# Fitting a minibinder to a DUF7674 family protein

The surface this binder covers is a patch of helices and an adjoining loop on a DUF7674 family protein from Shewanella sedimentimangrovi. The binder, a 66-residue miniprotein, meets it with its second and third helices. All structures and binding outcomes here are computed, and none has been checked by experiment.

Target sequence: MINIDESLKMLSKTYPGFRDAFAKNAESWISNDGEFLYYILMSDLSNLLIKNISEGNYENTEELFLLVETLLSEGDEYVSNLISVGFLESLQNQTTVEPKYWAPLIGRQAVSFCKARDEFQGIKIEHYR

Starting binder: MTLREFLDEMLREFPGELTNAQKREFLVRWFRRLDAAEADGRLTEEDRRAIEEANRFIDRILFGPN

This is the structural model for those sequences.
């Protein structure tokens, strides 16, 4: 199964701006005690994706969402939670662009998570494939 | 101090394997200096080579040896 360090390396290779974003943001995700705050990194990834989409830049977006599917199915318990509760949840909370610009692009497992979360919150499920 | 000289000094300060706190300090100080250099707009070819070297070092400390 894929562990957290492997998942971050795969994400950084697949979505090139992500590595630079989190390296530049070390103050926020590496605590003074040296603890890694991985959920902050997932928020950074969702922010980067939404910023790119808001600018009309979909480069590597398909590849990223294919990797998300791989991490949801082949990741260990920590990776699976990080991608779902960290990245996908953060993506759903974004307000810069309407969901119609990203929701049709996510894979089957990501859709299942996002729909379940929307239903729990009483939100209408729209725009997914 | 040039970006090249700054990087050389940073690498001397952080020899060997870094703790996570040292990785944090290196990254924060490096990108603060780099942002200032980019805002100034006077990056030389030597500075660009320093940036490439710094990126290789950063990859090693974040992801481990290839």
């Amino acid at each position: 199964m894929i562990n957290i360090d492997e998942s971050l390396k795969m994400l950084s290779k697949t979505y090139p701006g992500f590595r630079d974003a989190f390296a530049k943001n070390a103050e926020s995700w590496i605590s003074n005690d040296g603890e890694f705050l991985y959920y902050i990194l997932m928020s950074d990834l969702s922010n980067l994706l939404i910023k790119n989409i808001s600018e009309g830049n979909y480069e590597n977006t398909e590849e990223l969402f294919l990797l998300v599917e791989t991490l949801l199915s082949e990741g260990d318990e920590y990776v699976s939670n990080l991608i779902s509760v960290g990245f996908l949840e953060s993506l759903q909370n974004q307000t810069t662009v309407e969901p119609k610009y990203w929701a049709p692009l996510i894979g089957r497992q990501a859709v299942s998570f996002c729909k379940a979360r929307d239903e729990f919150q009483g939100i209408k499920i729209e725009h997914y494939r | 101090m040039t970006l090249r000289e700054f990087l050389d000094e940073m690498l001397r300060e952080f020899p060997g394997e870094l703790t996570n706190a040292q990785k944090r300090e290196f990254l924060v100080r490096w990108f603060r200096r780099l942002d200032a250099a980019e805002a100034d707009g006077r990056l030389t070819e030597e500075d660009r080579r320093a940036i490439e070297e710094a990126n290789r070092f950063i990859d090693r400390i974040l992801f481990g040896p290839n």

Each step changes the parent, meaning the best design so far, and is judged against it. Changes always refer to binder residues.

## Helix 2 and the target loop

Step 1. Does A21V undermine what the parent already does well?

Prediction: No, it builds on it. Alanine only grazes target N32 and G34, and valine grazes both plus D33. The larger side chain may fit the loop's edge better, though such light contacts explain little. V21 is carried forward.

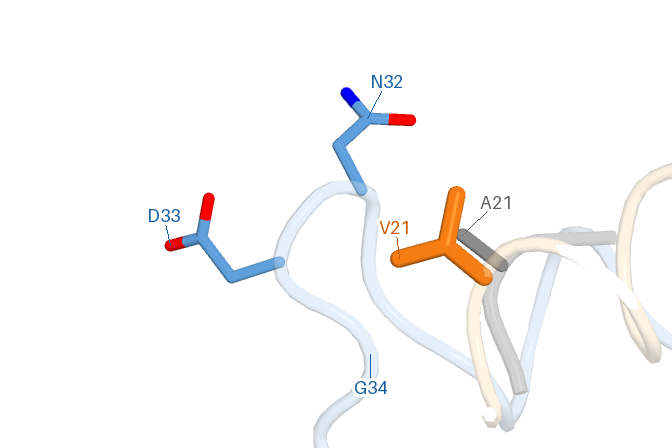
A21V beside target N32, D33 and G34, with the old side chain gray, the new one orange and target residues blue. Here and below, any dashes link polar atoms that lie close in one sampled model; the description keeps to bonds found in a majority of the models.

Step 2. Would swapping the parent for the V21S, K23D, R24Y, F31W variant improve our hit?

Prediction: No, it is a major setback, with no reliable bound structure. In the parent, R24 lies against target E27 and I30 and hydrogen bonds to the I30 backbone and N32, while F31 rests on target A23 and K24. V21 contributes little contact and K23 nothing steady. The bulkier rings may fit poorly, but no single change can be blamed.

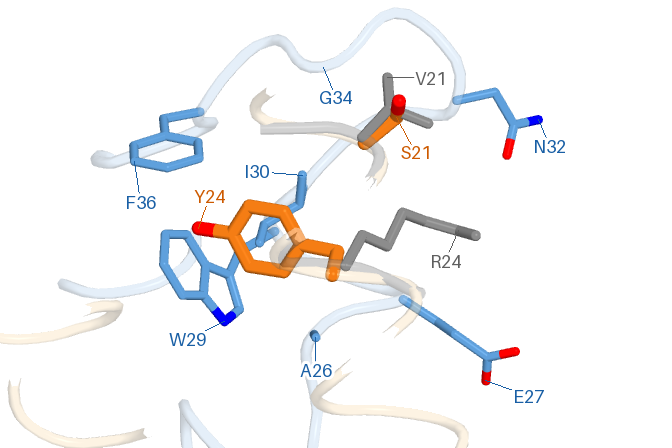
R24Y and V21S, laid onto the parent's pose, near target E27, I30, N32 and G34.

Step 3. Is the combination of N20S, R24E, I58M and D59S likely to hurt the interaction?

Prediction: Yes, badly, and the binder finds no dependable placement. In the parent, N20 hydrogen bonds to the target G34 backbone, D59 forms a salt bridge with target R19, and I58 brushes target R19 and A23. Serine cannot replace that charge pair, and E24 would put an acid beside target E27. Either could contribute.

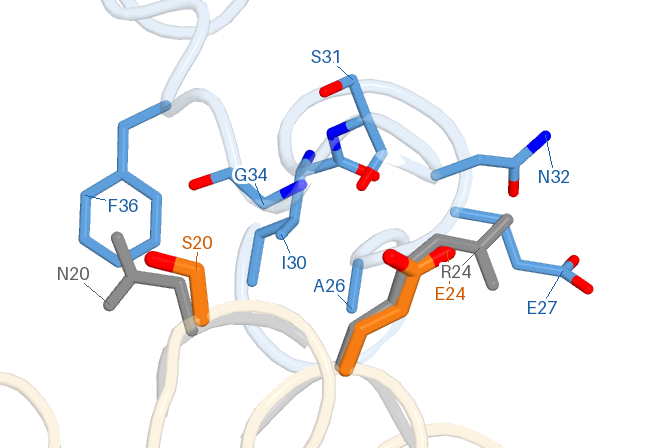
R24E and N20S, laid onto the parent's pose, near target E27, I30, N32, G34 and F36.

## The nonpolar contacts of helices 2 and 3

Step 4. After L27M and F63V, how well does this binder bind?

Prediction: Probably less well than before. M27 keeps leucine's contact with target A26 and adds A23. However, F63 spans target L8, K9, R19 and F22, whereas valine reaches only K9. Losing the ring's broad coverage is the likelier cause, although the changes are not separated.

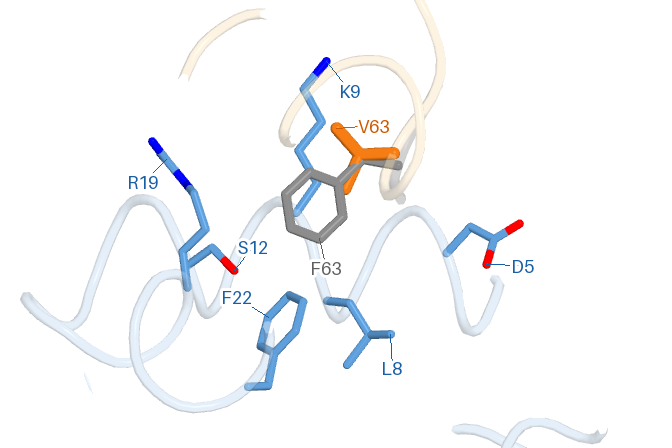
F63V among target L8, K9, R19 and F22.

Step 5. How do L27G, F31Y, R32I and L62M look for binding?

Prediction: Very poor, with no trustworthy complex. Glycine removes the side chain resting on target A26 and tends to loosen helices, while isoleucine cannot keep R32's salt bridge with target E27. The other changes alter the ring against target A23 and K24 and the leucine against target F22 and W29. Their separate effects are unknown.

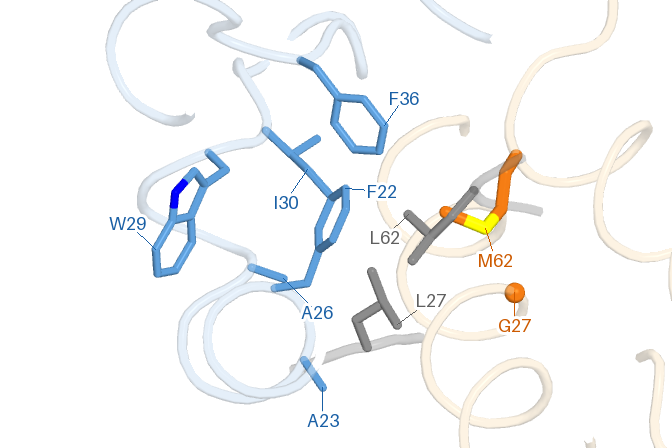
L62M and L27G near target F22, A26 and W29.

## Around target A26, E27 and I30

Step 6. Does R24T undermine the parent's hold on the target?

Prediction: Yes, severely, leaving no reliable pose. Threonine is probably too short to reproduce arginine's hydrogen bonds to the target I30 backbone and N32, and it has no positive charge to offer target E27. This single change suggests that the present parent leans heavily on R24.

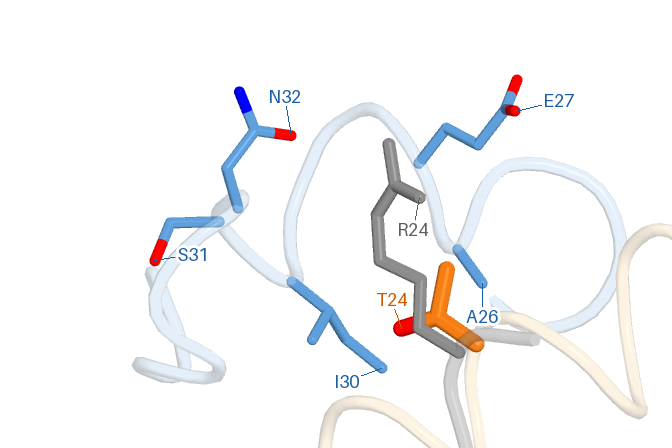
R24T near target E27, I30 and N32.

Step 7. Would trading the parent for the R24M, R32M, D59E, F63L variant be an improvement?

Prediction: No, it is a large setback, and the bound arrangement becomes uncertain. The methionines remove both positive charges near target E27, along with R24's hydrogen bonds. E59 lengthens the acid paired with target R19, and L63 gives up the ring against target L8 and F22. Several disturbances may add up.

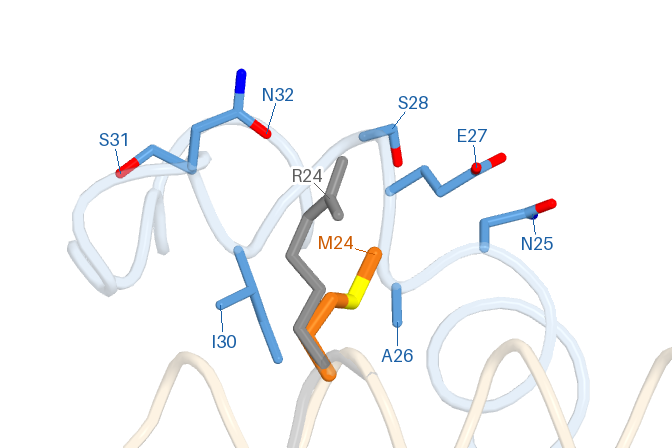
R24M, laid onto the parent's pose, near target A26, E27, I30 and N32.

Step 8. Are V21N and R24L likely to hurt the interaction?

Prediction: Yes, they likely do. N21 turns a glancing contact into hydrogen bonds with the backbone of target N32 and G34. L24 lies against target A26, E27 and I30 but loses arginine's hydrogen bonds. The new contacts may help preserve a pose without fully replacing the old ones.

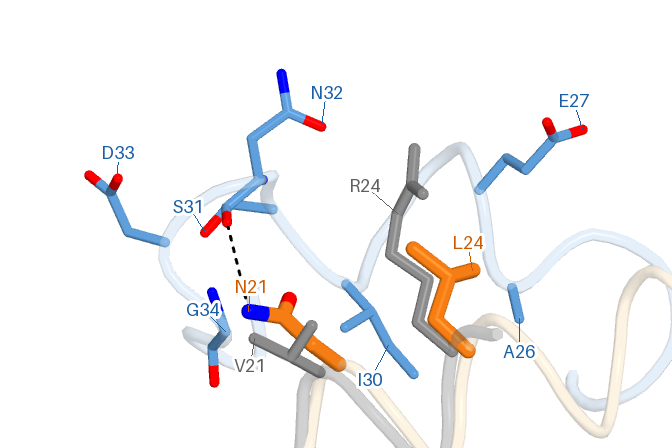
R24L and V21N near target A26, E27, I30, N32 and G34.

Step 9. With L27I, how well does this binder bind?

Prediction: Probably less well than its parent. Both side chains contact target A26, though F63 now loses touch with target R19. The contacts do not clearly explain the drop. Isoleucine branches closer to the backbone, which may suit this helical position less well.

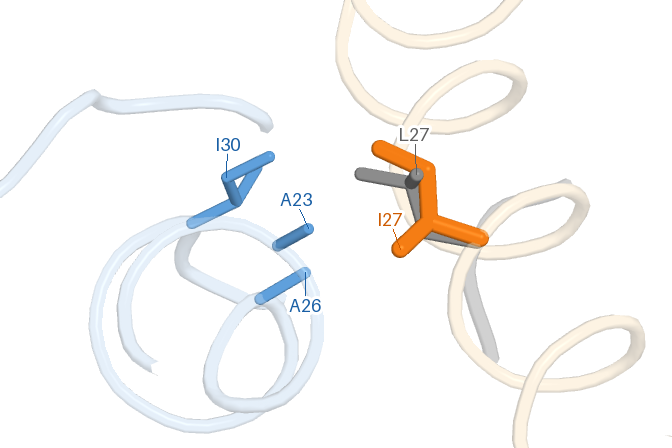
L27I near target A23, A26 and I30.

## Around target R19 and D20

Step 10. How do F31Y and N55R look for binding?

Prediction: Unremarkable, with binding about unchanged. Y31 covers target A23 and K24 as phenylalanine does, and R55 keeps the backbone hydrogen bond to target R19, while F63 loses its R19 contact. Neither the hydroxyl nor the new charge gains a partner. The parent stays.

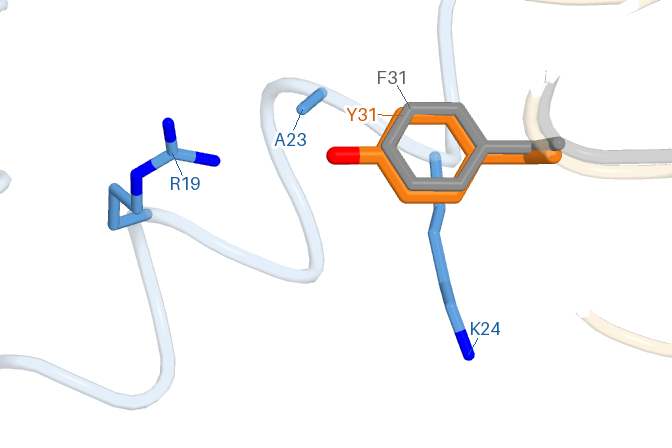
F31Y near target R19, A23 and K24.

Step 11. Do F31Y and N55D undermine what the parent does well?

Prediction: No, they improve on it. D55 keeps the backbone hydrogen bond and adds a salt bridge to target R19. Y31 now hydrogen bonds to R19 too, while still covering target A23 and K24. Only position 55 differs from step 10, so aspartate outperforms arginine here, plausibly by complementing the target's charge. Both changes are carried forward.

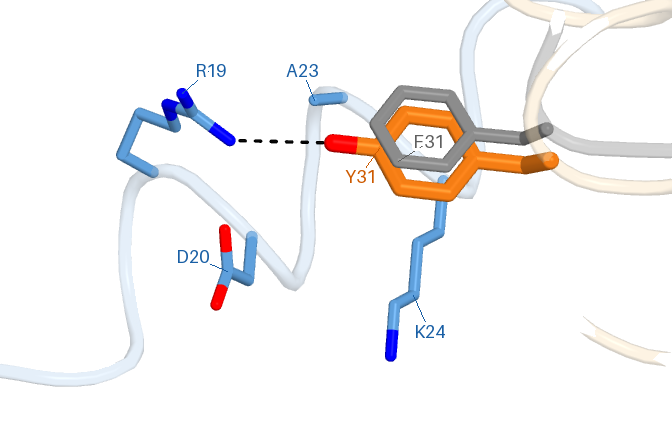
F31Y near target R19, D20, A23 and K24.

Step 12. Would replacing the parent with the L34K, D55N variant improve our hit?

Prediction: No, it is a setback. Neither leucine nor lysine at 34 makes steady contact. N55 merely rests against target R19, without the salt bridge or backbone hydrogen bond, which probably explains the decline. Y31 gains a hydrogen bond to target D20, and F63 loses contact with R19.

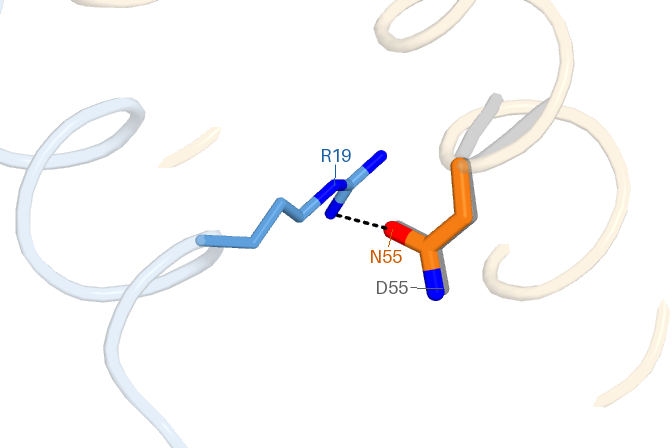
D55N beside target R19.

## Across the binding face

Step 13. Are R24T, L34K, R42P and D55N together likely to hurt the interaction?

Prediction: No, they should actually help. T24 keeps only a contact with target E27, and both N55 and Y31 lose their polar bonds to target R19. However, K34 now forms a salt bridge with target D20. N20 shifts from lying against target G34 and F36 to I30 and N32, and hydrogen bonds to the target S31 backbone. Position 42, in a binder loop, makes no steady contact before or after.

Adding R24T and R42P thus reverses the result of step 12, although R24T alone is very damaging in step 6. Perhaps the binder settles differently, with N20 taking over arginine's hold on the target loop. All four changes are carried forward.

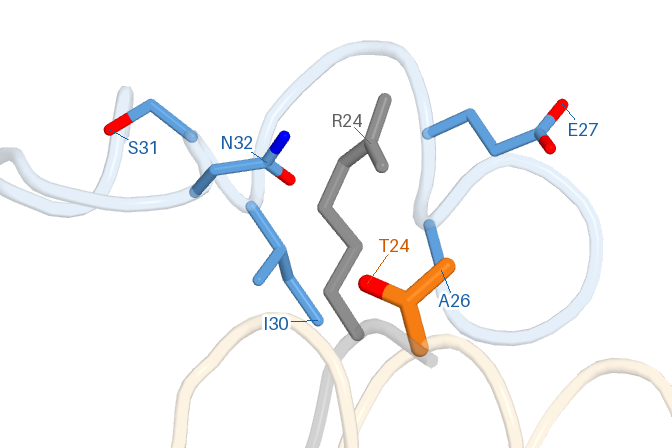
R24T near target A26, E27, I30, S31 and N32.

Step 14. After F6Q, D35E, A54G and P65A, how well does this binder bind?

Prediction: Probably better than before. Positions 6 and 54 have no steady target contact either way, E35 loses aspartate's salt bridge with target K24, and A65 keeps proline's backbone hydrogen bond to target K9. I58 moves from target R19 to F22, while Y31 loses its hydrogen bond to target D20 and its contact with A23. These contacts do not readily explain the gain. This variant becomes the parent.

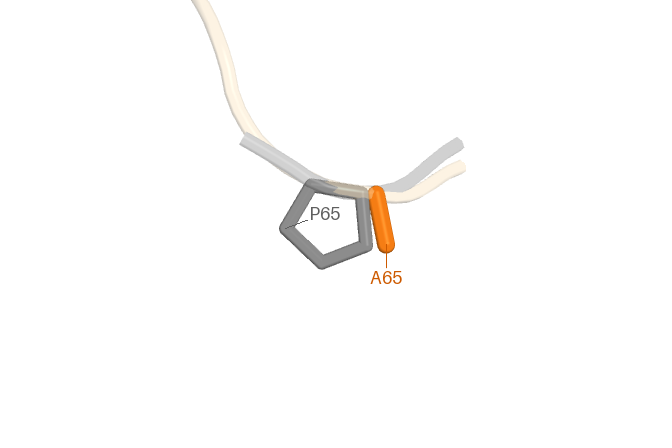
P65A, with no target residue close enough to be drawn.

Step 15. How do K23M, T24M, L62V and F63W look for binding?

Prediction: Very poor, as binding deteriorates sharply. M23 turns a light touch on target F36 into a firmer contact, and M24 meets target A26 and E27 as threonine does. W63 gives up target D5 but adds W29, L41 and a hydrogen bond to S12. V62 keeps only target W29, losing F22 and F36. V21 also loses target N32, and G64 its backbone hydrogen bond to target K9. The shorter valine and larger tryptophan may unsettle the end of helix 3, though neither is isolated.

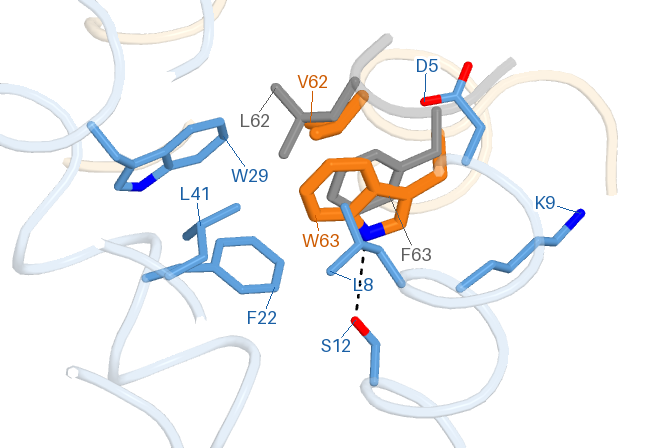
F63W and L62V among target L8, K9, S12, F22, W29 and L41.

Step 16. Do N20E, K34L, L62E and A65F undermine the parent's strengths?

Prediction: Yes, drastically, and no convincing pose remains. E20 cannot donate side-chain hydrogen bonds to the backbone of target S31 and G34, and L34 cannot pair with target D20. E62 would put a charge against aromatic target F22, W29 and F36, while F65 adds bulk beside a backbone bond to target K9. Any of these could contribute.

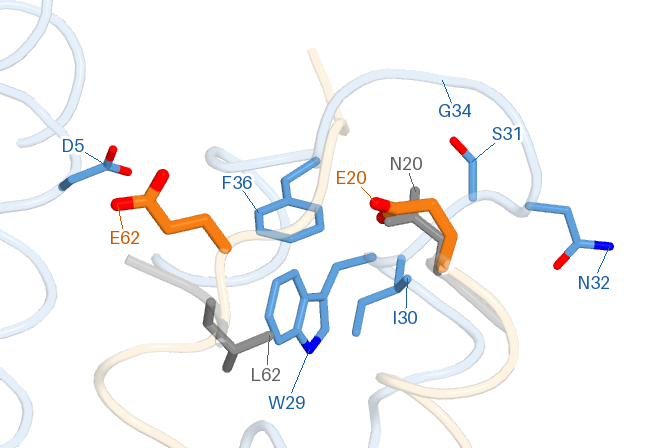
N20E and L62E, laid onto the parent's pose, near target W29, S31, G34 and F36.

## What this target wants

The best design comes from step 14. It has a confidently modelled interface and is predicted to bind far better than the starting binder.

Its sequence: MTLREQLDEMLREFPGELTNVQKTEFLVRWYRRKEAAEADGPLTEEDRRAIEEGNRFIDRILFGAN

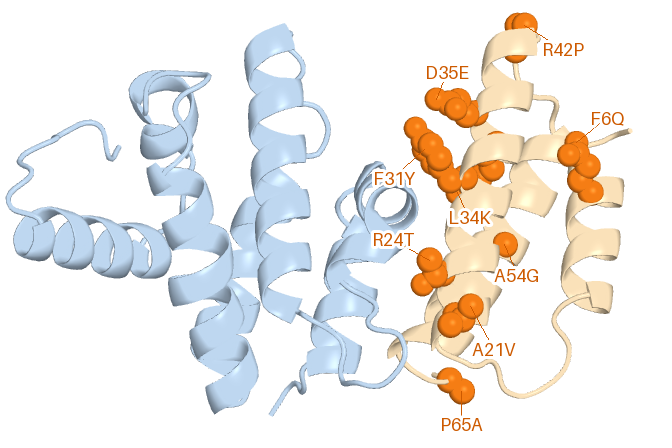
The whole final complex, with the target pale blue, the binder pale orange and side chains that differ from the start as orange spheres.

The predictions favor a nonpolar core of binder I58, L62 and F63 around target F22, with L62 also reaching W29 and F36, and F63 reaching D5, L8 and K9. They favor leucine at 27 against target A23 and A26, and accept phenylalanine or tyrosine at 31 against target K24.

Around that core, the favored design holds the target loop through N20's hydrogen bonds, with V21 alongside. It pairs K34 with target D20 and D59 with target R19, and offers the backbone of residues 64 and 65 to target K9. Other preferences depend on context: arginine at 24 and aspartate at 55 serve earlier parents well, but threonine and asparagine work alongside K34 and P42.

The predictions discourage isoleucine at 27 and shortening R24 without compensation elsewhere. They also weigh against replacing N20, L62 or F63, although those positions are only changed in combinations.